# Reading a minibinder interface on a bacterial FABP family protein

Let us begin with a glutamate. It sat on a strand of our target, a bacterial FABP family protein, and its charge stood out in a site rich in aromatic residues, methionines and leucines.

Here is the target: MATALPTVLASLIGTFAGAGAGEFPTVDPFRYREEVSFVSNGSPVLAYRQRTWDPDSGRPMHAEDGFLRLAGDTRVELLLAHSFGLTEVQEGDLEVEGAPGGVLRLRLASTAIGVAGSAKPVDAVRRELTLDGDALLSELWMSYDGVQSQHLVSELHRVG

And here is the starting minibinder, 64 residues long: MYIDLEEGEILWVPFLTKDGRFVMLELDNGIYKIYVSKHPYAPYELEYEVDSYDEMIEKLEEML

Structure prediction before any mutation:
């Protein structure tokens, strides 16, 4: 078992900030500010933290925390807890495209979902993260409370 | 019900309203603000402003 972070994940280390937008069938389109960080603390995984805020007032909107781990040469796992009462295991593929400094892509889908008794059901969550230099594109699709096609797109840039 | 909310704090309530909305509270310059959101990731919108803790609790008990 490795005691250090796999090299392929090292490019994610840092903090990314920017803006995003949501398109859900049952609400008006909305925007948000977002911050995402990946932190290494000497363990073989990255601690993952995501927060969003109202772009006008600065009030918090959403929070999720977890751990990103490499589960094979090209397999990744993201273990998450969400502020709205959801836990999930996301699994999927890691791909690096091109020469050094190339594009890193994570394609993840929920394989296990735990829903707190006070929360509504979630059937599926899928996400894609694309790191190209200092640019991080984050997309999420979800099914919530029986409603499909809920989509978020966040365009982030490294700030530290 | 007891809510530990101090001036300048924002708190997510861990229960949905009767009609399924998420609740966030804020104490802002002596005013208790109750915000709601219809969906995960969606913005919160102001539902009530009251000027006492007891009124805030009364509103929450009606909503939850």
């Amino acid at each position: 078992m490795a005691t250090a972070l796999p090299t392929v994940l090292a490019s994610l280390i840092g903090t990314f900030a920017g803006a995003g937008a949501g398109e859900f069938p049952t609400v008006d389109p909305f925007r948000y500010r977002e911050e995402v960080s990946f932190v290494s603390n000497g363990s073989p995984v990255l601690a993952y933290r995501q927060r969003t805020w109202d772009p006008d007032s600065g009030r918090p909107m959403h929070a999720e925390d977890g751990f990103l781990r490499l589960a094979g040469d090209t397999r990744v796992e993201l273990l998450l807890a969400h502020s709205f009462g959801l836990t999930e295991v996301q699994e999927g593929d890691l791909e690096v495209e091109g020469a050094p400094g190339g594009v890193l892509r994570l394609r993840l889908a929920s394989t296990a979902i735990g829903v707190a008794g006070s929360a509504k059901p979630v059937d599926a969550v899928r996400r894609e993260l694309t790191l190209d230099g200092d640019a991080l594109l984050s997309e999420l699709w979800m099914s919530y409370d029986g409603v499909q096609s809920q989509h978020l797109v966040s365009e982030l840039h490294r700030v530290g | 019900m007891y809510i530990d909310l101090e001036e300048g704090e924002i708190l997510w309530v861990p229960f949905l309203t009767k009609d399924g909305r998420f609740v966030m509270l804020e104490l802002d310059n002596g005013i208790y603000k109750i915000y709601v959101s219809k969906h995960p990731y969606a913005p919160y919108e102001l539902e009530y402003e009251v000027d006492s803790y007891d009124e805030m609790i009364e509103k929450l008990e009606e909503m939850l």

Every structure and outcome here was computed, and none was measured.

That glutamate was the target's Glu64, and the binder's Tyr41 reached from a loop to hydrogen-bond with it. Nearby, the binder's strands lay against target residues Arg59 to Ala63 and Phe84, while another binder loop met the target's Ser118 and Lys120. Each variant was made from the best design so far, which I will call the reference, and compared with it.

## p.His39Met

The substitution p.His39Met gave a variant that was superior by the score. In the binder's loop, histidine had touched the target's Phe24 and Val27 and hydrogen-bonded to Thr26. Methionine gave up that bond, kept the packing and also reached the target's Tyr144 and His151, while the binder's Pro40 and Tyr41 gained contacts with His151. A flexible, nonpolar chain probably suited these aromatic surroundings. This variant became the reference.

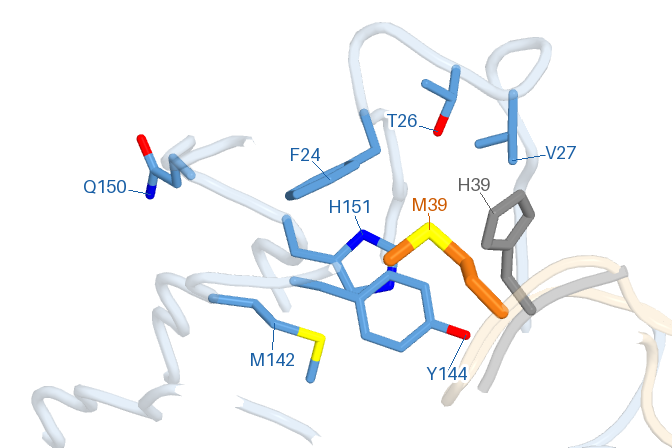
Here is p.His39Met, with the old side chain gray, the new one orange, and target residues including Phe24, Thr26, Tyr144 and His151 blue. Here and below, any dashes link polar atoms that lie close in one sampled model; some don't hold up in repeat predictions, and the text doesn't count them.

## p.Ile10Met, p.Phe22Gln and p.Pro43Met

Together, p.Ile10Met, p.Phe22Gln and p.Pro43Met were far inferior by the score. From the binder's strands, Ile10 had rested on the target's Pro60 and Phe22 on its Phe84, while binder loop residue Pro43 had met the target's Phe30 and Met61. The variant could not be placed reliably, so I can neither describe new contacts nor single out a culprit.

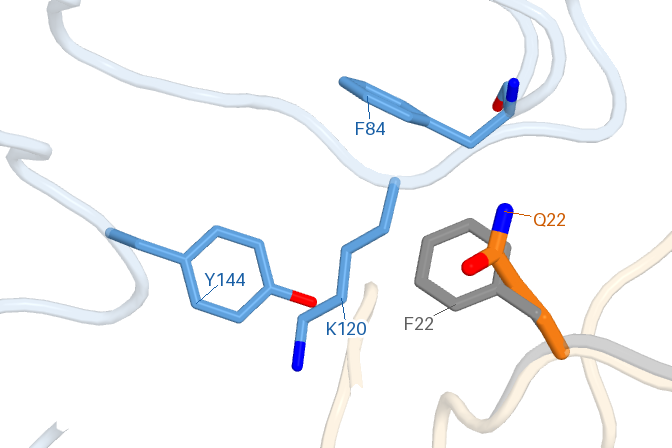
The p.Phe22Gln substitution is laid onto the earlier pose, beside target Phe84, Lys120 and Tyr144.

## p.Met24Lys, p.Met39Phe and p.Pro43Asn

By the score, the combination of p.Met24Lys, p.Met39Phe and p.Pro43Asn was greatly inferior. No dependable pose emerged. Met24, on the binder's second strand, had leaned on the target's Arg59, so lysine may have brought charge repulsion. In the binder's loop, a rigid Phe39 or a polar Asn43 could equally have disturbed the packing.

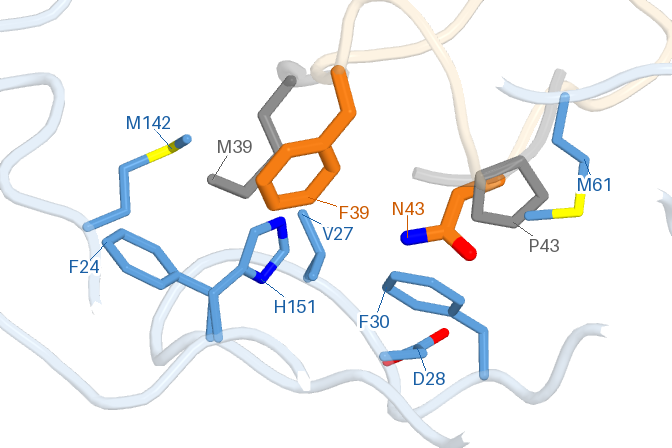
Overlaid on the earlier pose, p.Met39Phe and p.Pro43Asn appear near target Phe24, Val27, Phe30 and Met61.

## p.Phe22Ala, p.Tyr41Gln and p.Tyr44Phe

A variant carrying p.Phe22Ala, p.Tyr41Gln and p.Tyr44Phe scored about level with the reference, which stayed in place. Binder Ala22 lost the target's Phe84. Binder Gln41 kept only the target's His62 and Leu152, with no bond to Glu64. Meanwhile, binder Phe44 settled against target Met61, and binder Trp12 gained packing there and a hydrogen bond to its backbone. Those gains may have offset the losses.

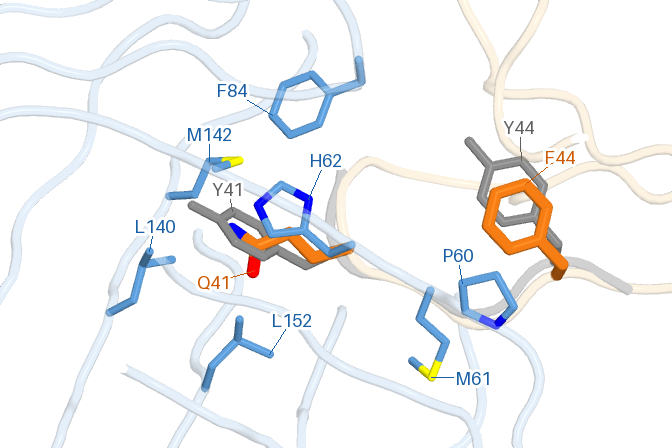
This view shows p.Tyr41Gln and p.Tyr44Phe with target Met61, His62, Phe84 and Leu152.

## p.Tyr44Val

On its own, p.Tyr44Val proved inferior by the score. This loop tyrosine had only grazed the target's Met61, and valine made no lasting contact. Elsewhere, the binder's Trp12, Leu16 and Phe22 lost packing, which suggested that the ring had helped to position the binder as a whole.

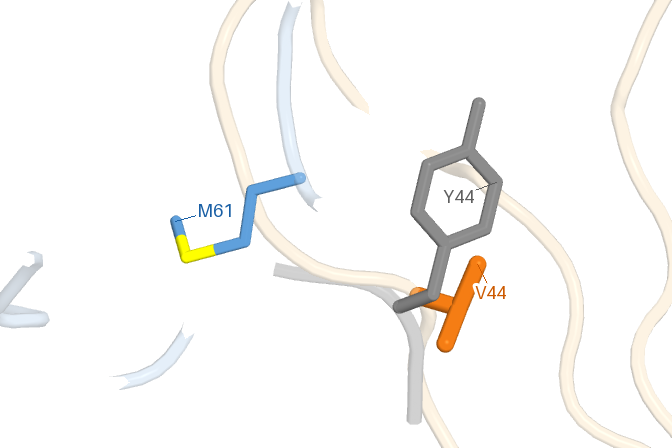
Target Met61 is drawn beside p.Tyr44Val.

## p.Tyr41Leu

With p.Tyr41Leu, the design was far inferior by the score. Tyrosine had nestled among the target's His62, Phe84, Leu140, Met142, His151 and Leu152 while bonding to Glu64. The leucine variant had no trustworthy pose. Leucine's lack of a polar tip may have mattered, although the earlier glutamine combination had lost the Glu64 bond at no clear cost.

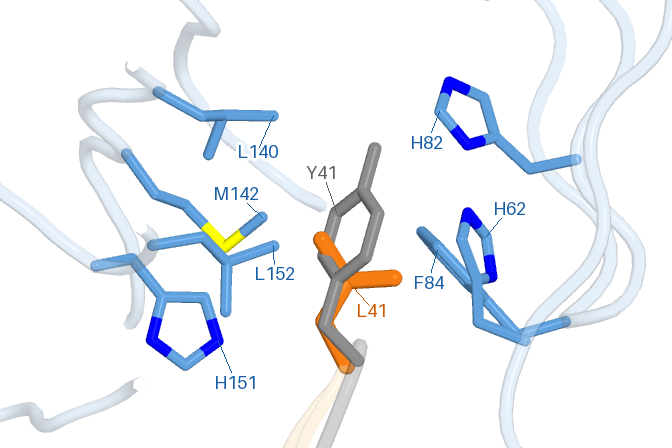
Target residues including His62, His82, Leu140 and Met142 surround p.Tyr41Leu.

## p.Phe22Val

The p.Phe22Val variant came out inferior by the score. Phenylalanine had linked the binder's second strand to the target's Phe84, and with valine the placement became uncertain. Lost aromatic packing was a plausible cause, provided that alanine's companion substitutions had compensated for the same loss earlier.

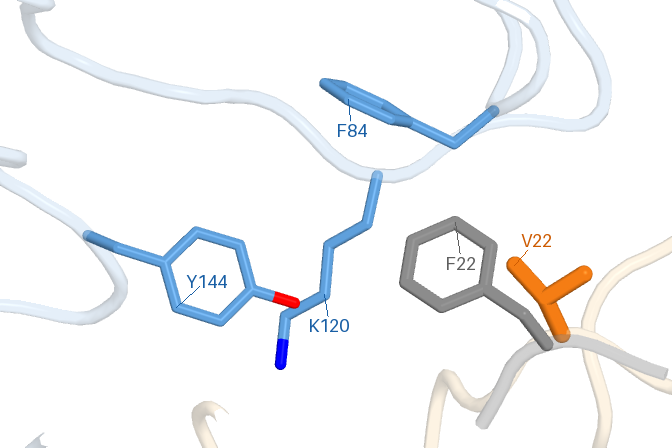
Laid onto the earlier pose, p.Phe22Val is shown with target Phe84, Lys120 and Tyr144.

## p.Leu16Asn

By the score, p.Leu16Asn was inferior to the reference. This loop leucine had lain against the target's Ala119 and Lys120, whereas asparagine hydrogen-bonded to the backbone of target Ser118. The new bond apparently did not repay the lost nonpolar contact.

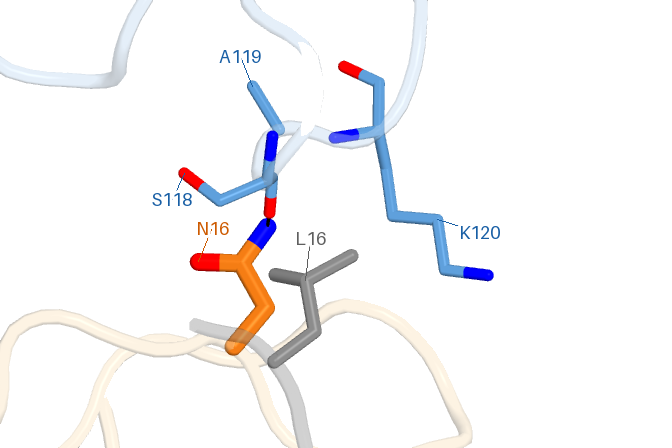
Here p.Leu16Asn faces target Ser118, Ala119 and Lys120.

## p.Trp12Phe

The substitution p.Trp12Phe left the score essentially unchanged and was not kept. From the binder's first strand, either ring rested on the target's Pro60. Tryptophan's extra bulk therefore seemed to add little in this setting.

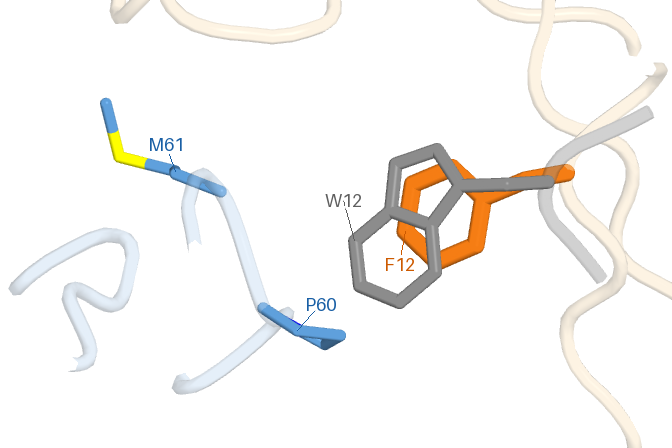
Target Pro60 and Met61 accompany p.Trp12Phe.

## p.Ile10Tyr

The p.Ile10Tyr variant was superior by the score and became the reference. On the binder's first strand, isoleucine had touched only the target's Pro60, but tyrosine covered Arg59 too. Aromatic rings often lie well against arginine, which may explain the gain. Binder Trp12 also picked up target Ala63 and Ser83, and binder Tyr44 formed a backbone hydrogen bond to Arg59. In exchange, the binder's Tyr35 and Tyr41 lost their respective bonds to the target's Arg59 and Glu64.

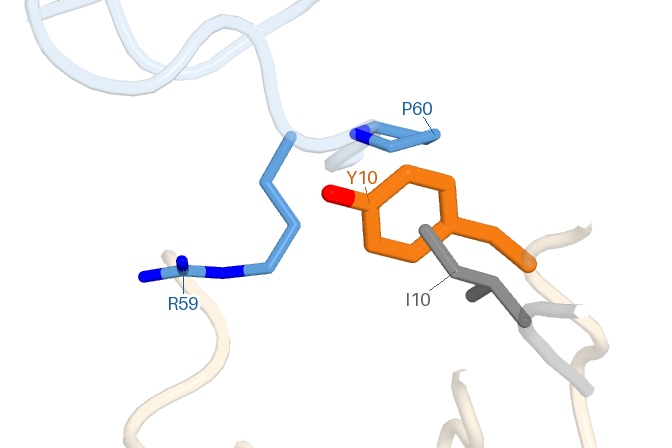
This close-up places p.Ile10Tyr beside target Arg59 and Pro60.

## p.Pro14Leu

Introducing p.Pro14Leu made the design inferior by the score. Both residues used their backbone to hydrogen-bond with the target's Ser118, and contacts were even gained elsewhere, so the contacts did not explain the result. Perhaps proline's stiffness had steadied this binder loop.

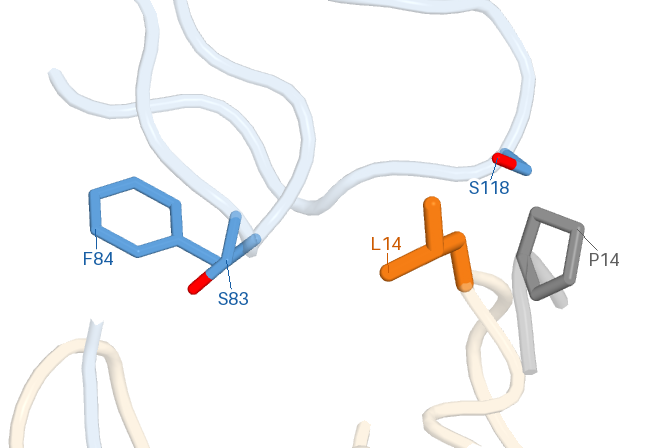
Target Ser83, Phe84 and Ser118 are shown around p.Pro14Leu.

## p.Tyr44Ile

For p.Tyr44Ile, the result was greatly inferior by the score. Tyrosine had by now been packing against the target's Met61, with its backbone bonded to Arg59. Isoleucine held neither contact, and the binder's Tyr10 and Trp12 lost packing too. Like valine, isoleucine branches close to the backbone, and this loop position seemed to prefer an aromatic ring.

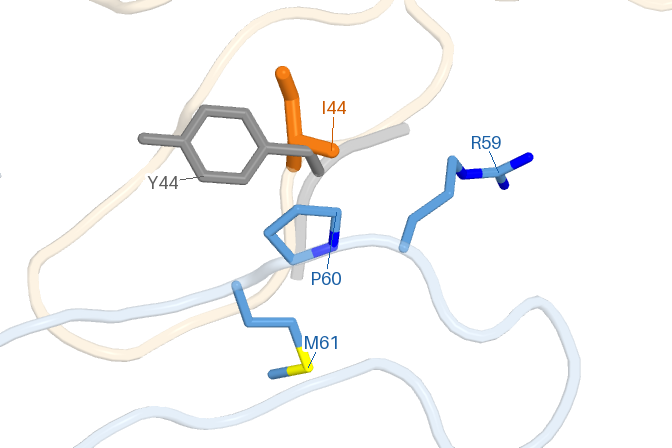
Here p.Tyr44Ile appears with target Arg59, Pro60 and Met61.

## p.Tyr10Asp

The substitution p.Tyr10Asp was far inferior by the score. Aspartate formed a salt bridge with the target's Arg59, as did the binder's Glu26. But the ring's packing on target Arg59 and Pro60 disappeared, along with the backbone bond from binder Tyr44. Charged groups pay a price for shedding water, and pairing them was apparently worth less here than covering the surface.

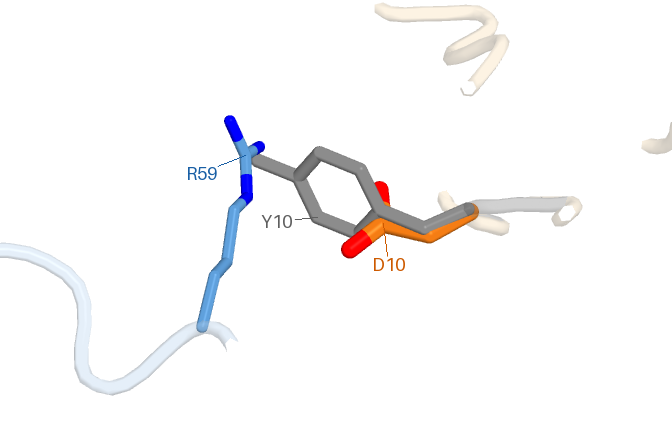
With the old binder laid onto the new pose, p.Tyr10Asp is seen beside target Arg59.

## p.Phe22Tyr

With p.Phe22Tyr, we had a variant superior by the score. The ring stayed on the target's Phe84, and the residue now also touched Ala119 and hydrogen-bonded to the backbone of Lys120. Binder Tyr41 regained its bond to target Glu64. The hydroxyl probably helped by adding a polar contact without sacrificing packing, and this substitution was carried forward.

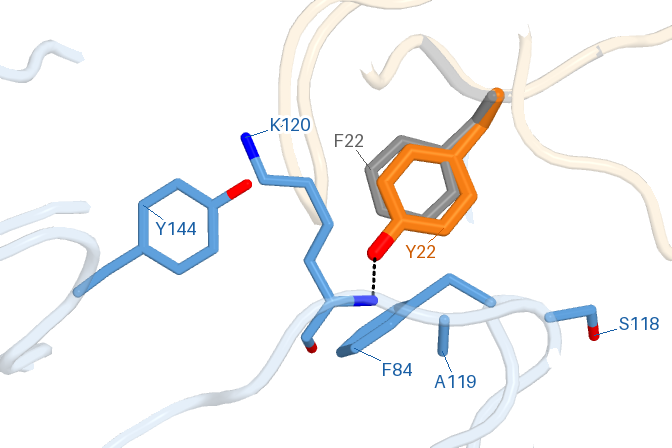
Target residues including Phe84, Ala119 and Lys120 frame p.Phe22Tyr.

## p.Pro14Ala, p.Pro40Ala and p.Tyr41Leu

Taken together, p.Pro14Ala, p.Pro40Ala and p.Tyr41Leu were inferior by the score. Binder position 14 only brushed the target's Ser118, before and after. Binder Ala40 kept target Phe84 but lost Met142 and Tyr144, and its backbone bond moved from His151 to Gln150. Binder Leu41 occupied the nonpolar pocket but could not bond to target Glu64. New backbone bonds to target Lys120 apparently fell short of compensating, though no single substitution could be blamed.

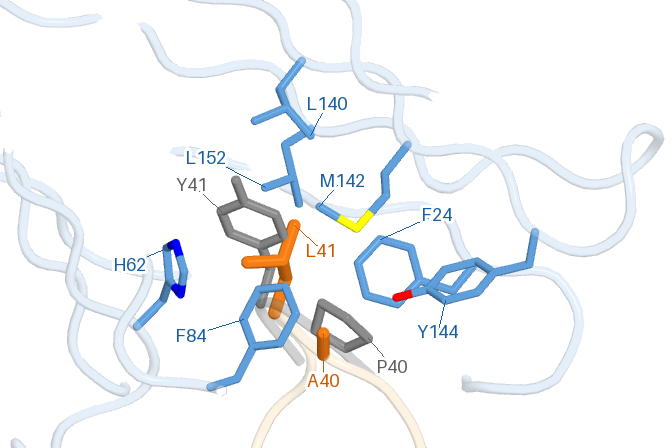
This view shows p.Tyr41Leu and p.Pro40Ala among target His62, Phe84, Met142 and Tyr144.

## p.Trp12Arg, p.Phe15Gly and p.Leu16Tyr

The variant combining p.Trp12Arg, p.Phe15Gly and p.Leu16Tyr was superior by the score and took over as the reference. Binder Arg12 kept the target's Ser83 and traded tryptophan's other packing for a hydrogen bond to the backbone of Met61. Where binder Phe15 had skimmed target Ser118, glycine bonded to it backbone to backbone, perhaps helped by its flexibility. Binder Tyr16 preserved leucine's contacts with target Ser118 through Lys120. The credit belonged to the set, since none was tested alone.

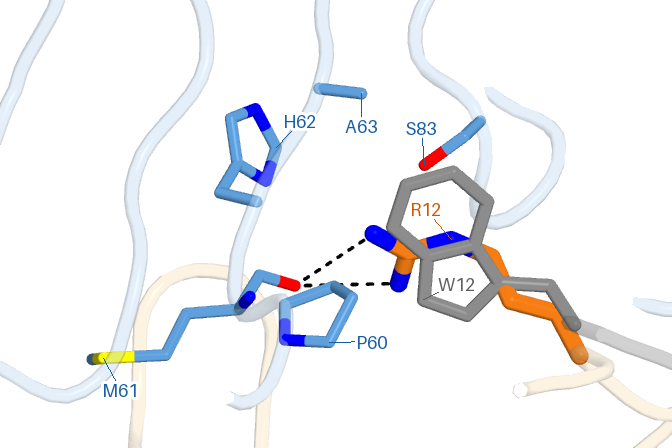
Here p.Trp12Arg is drawn with target Pro60 through Ala63 and Ser83.

## What this target asked of a binder

That last reference was the best design overall, far superior to the start by the score, with a confidently predicted interface. It carried p.Ile10Tyr, p.Trp12Arg, p.Phe15Gly, p.Leu16Tyr, p.Phe22Tyr and p.His39Met.

Its sequence was: MYIDLEEGEYLRVPGYTKDGRYVMLELDNGIYKIYVSKMPYAPYELEYEVDSYDEMIEKLEEML

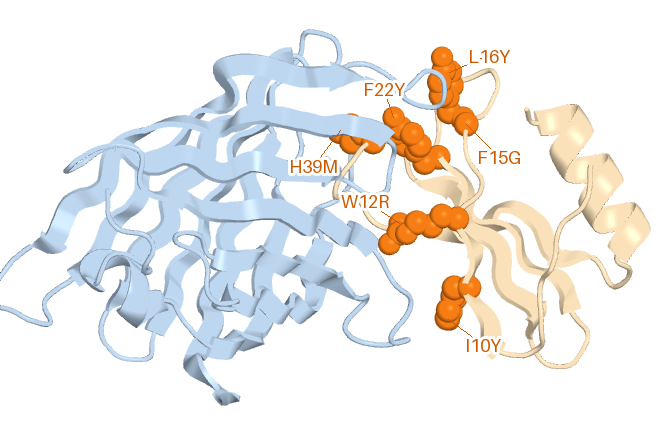
The whole complex shows the target in pale blue and the binder in pale orange, with side chains that differ from the start as orange spheres.

So what did the predictions favor? At the centre, they favored a binder loop with flexible, nonpolar Met39 and compact Pro40 against the target's Met142 and Tyr144. Beside them, binder Tyr41 filled the pocket and, in the final model, hydrogen-bonded to the target's Glu64 and Arg127.

Around that loop, they favored aromatic side chains: binder Tyr10 over target Arg59 and Pro60, a ring at binder position 44 beside target Met61, and binder Tyr22 bridging target Phe84 and the Lys120 backbone. Binder position 16 did best with a side chain large enough to cover target Ala119 and Lys120, while position 12 accepted either a smaller ring or, alongside Gly15 and Tyr16, arginine.

In the binder, the predictions argued against valine or isoleucine at 44, valine at 22, and leucine at 14 or 41. They also disfavored trading packing for a short polar side chain at 10 or 16, even when it made a salt bridge or hydrogen bond. Among the single substitutions, the favored ones kept their existing packing and extended it.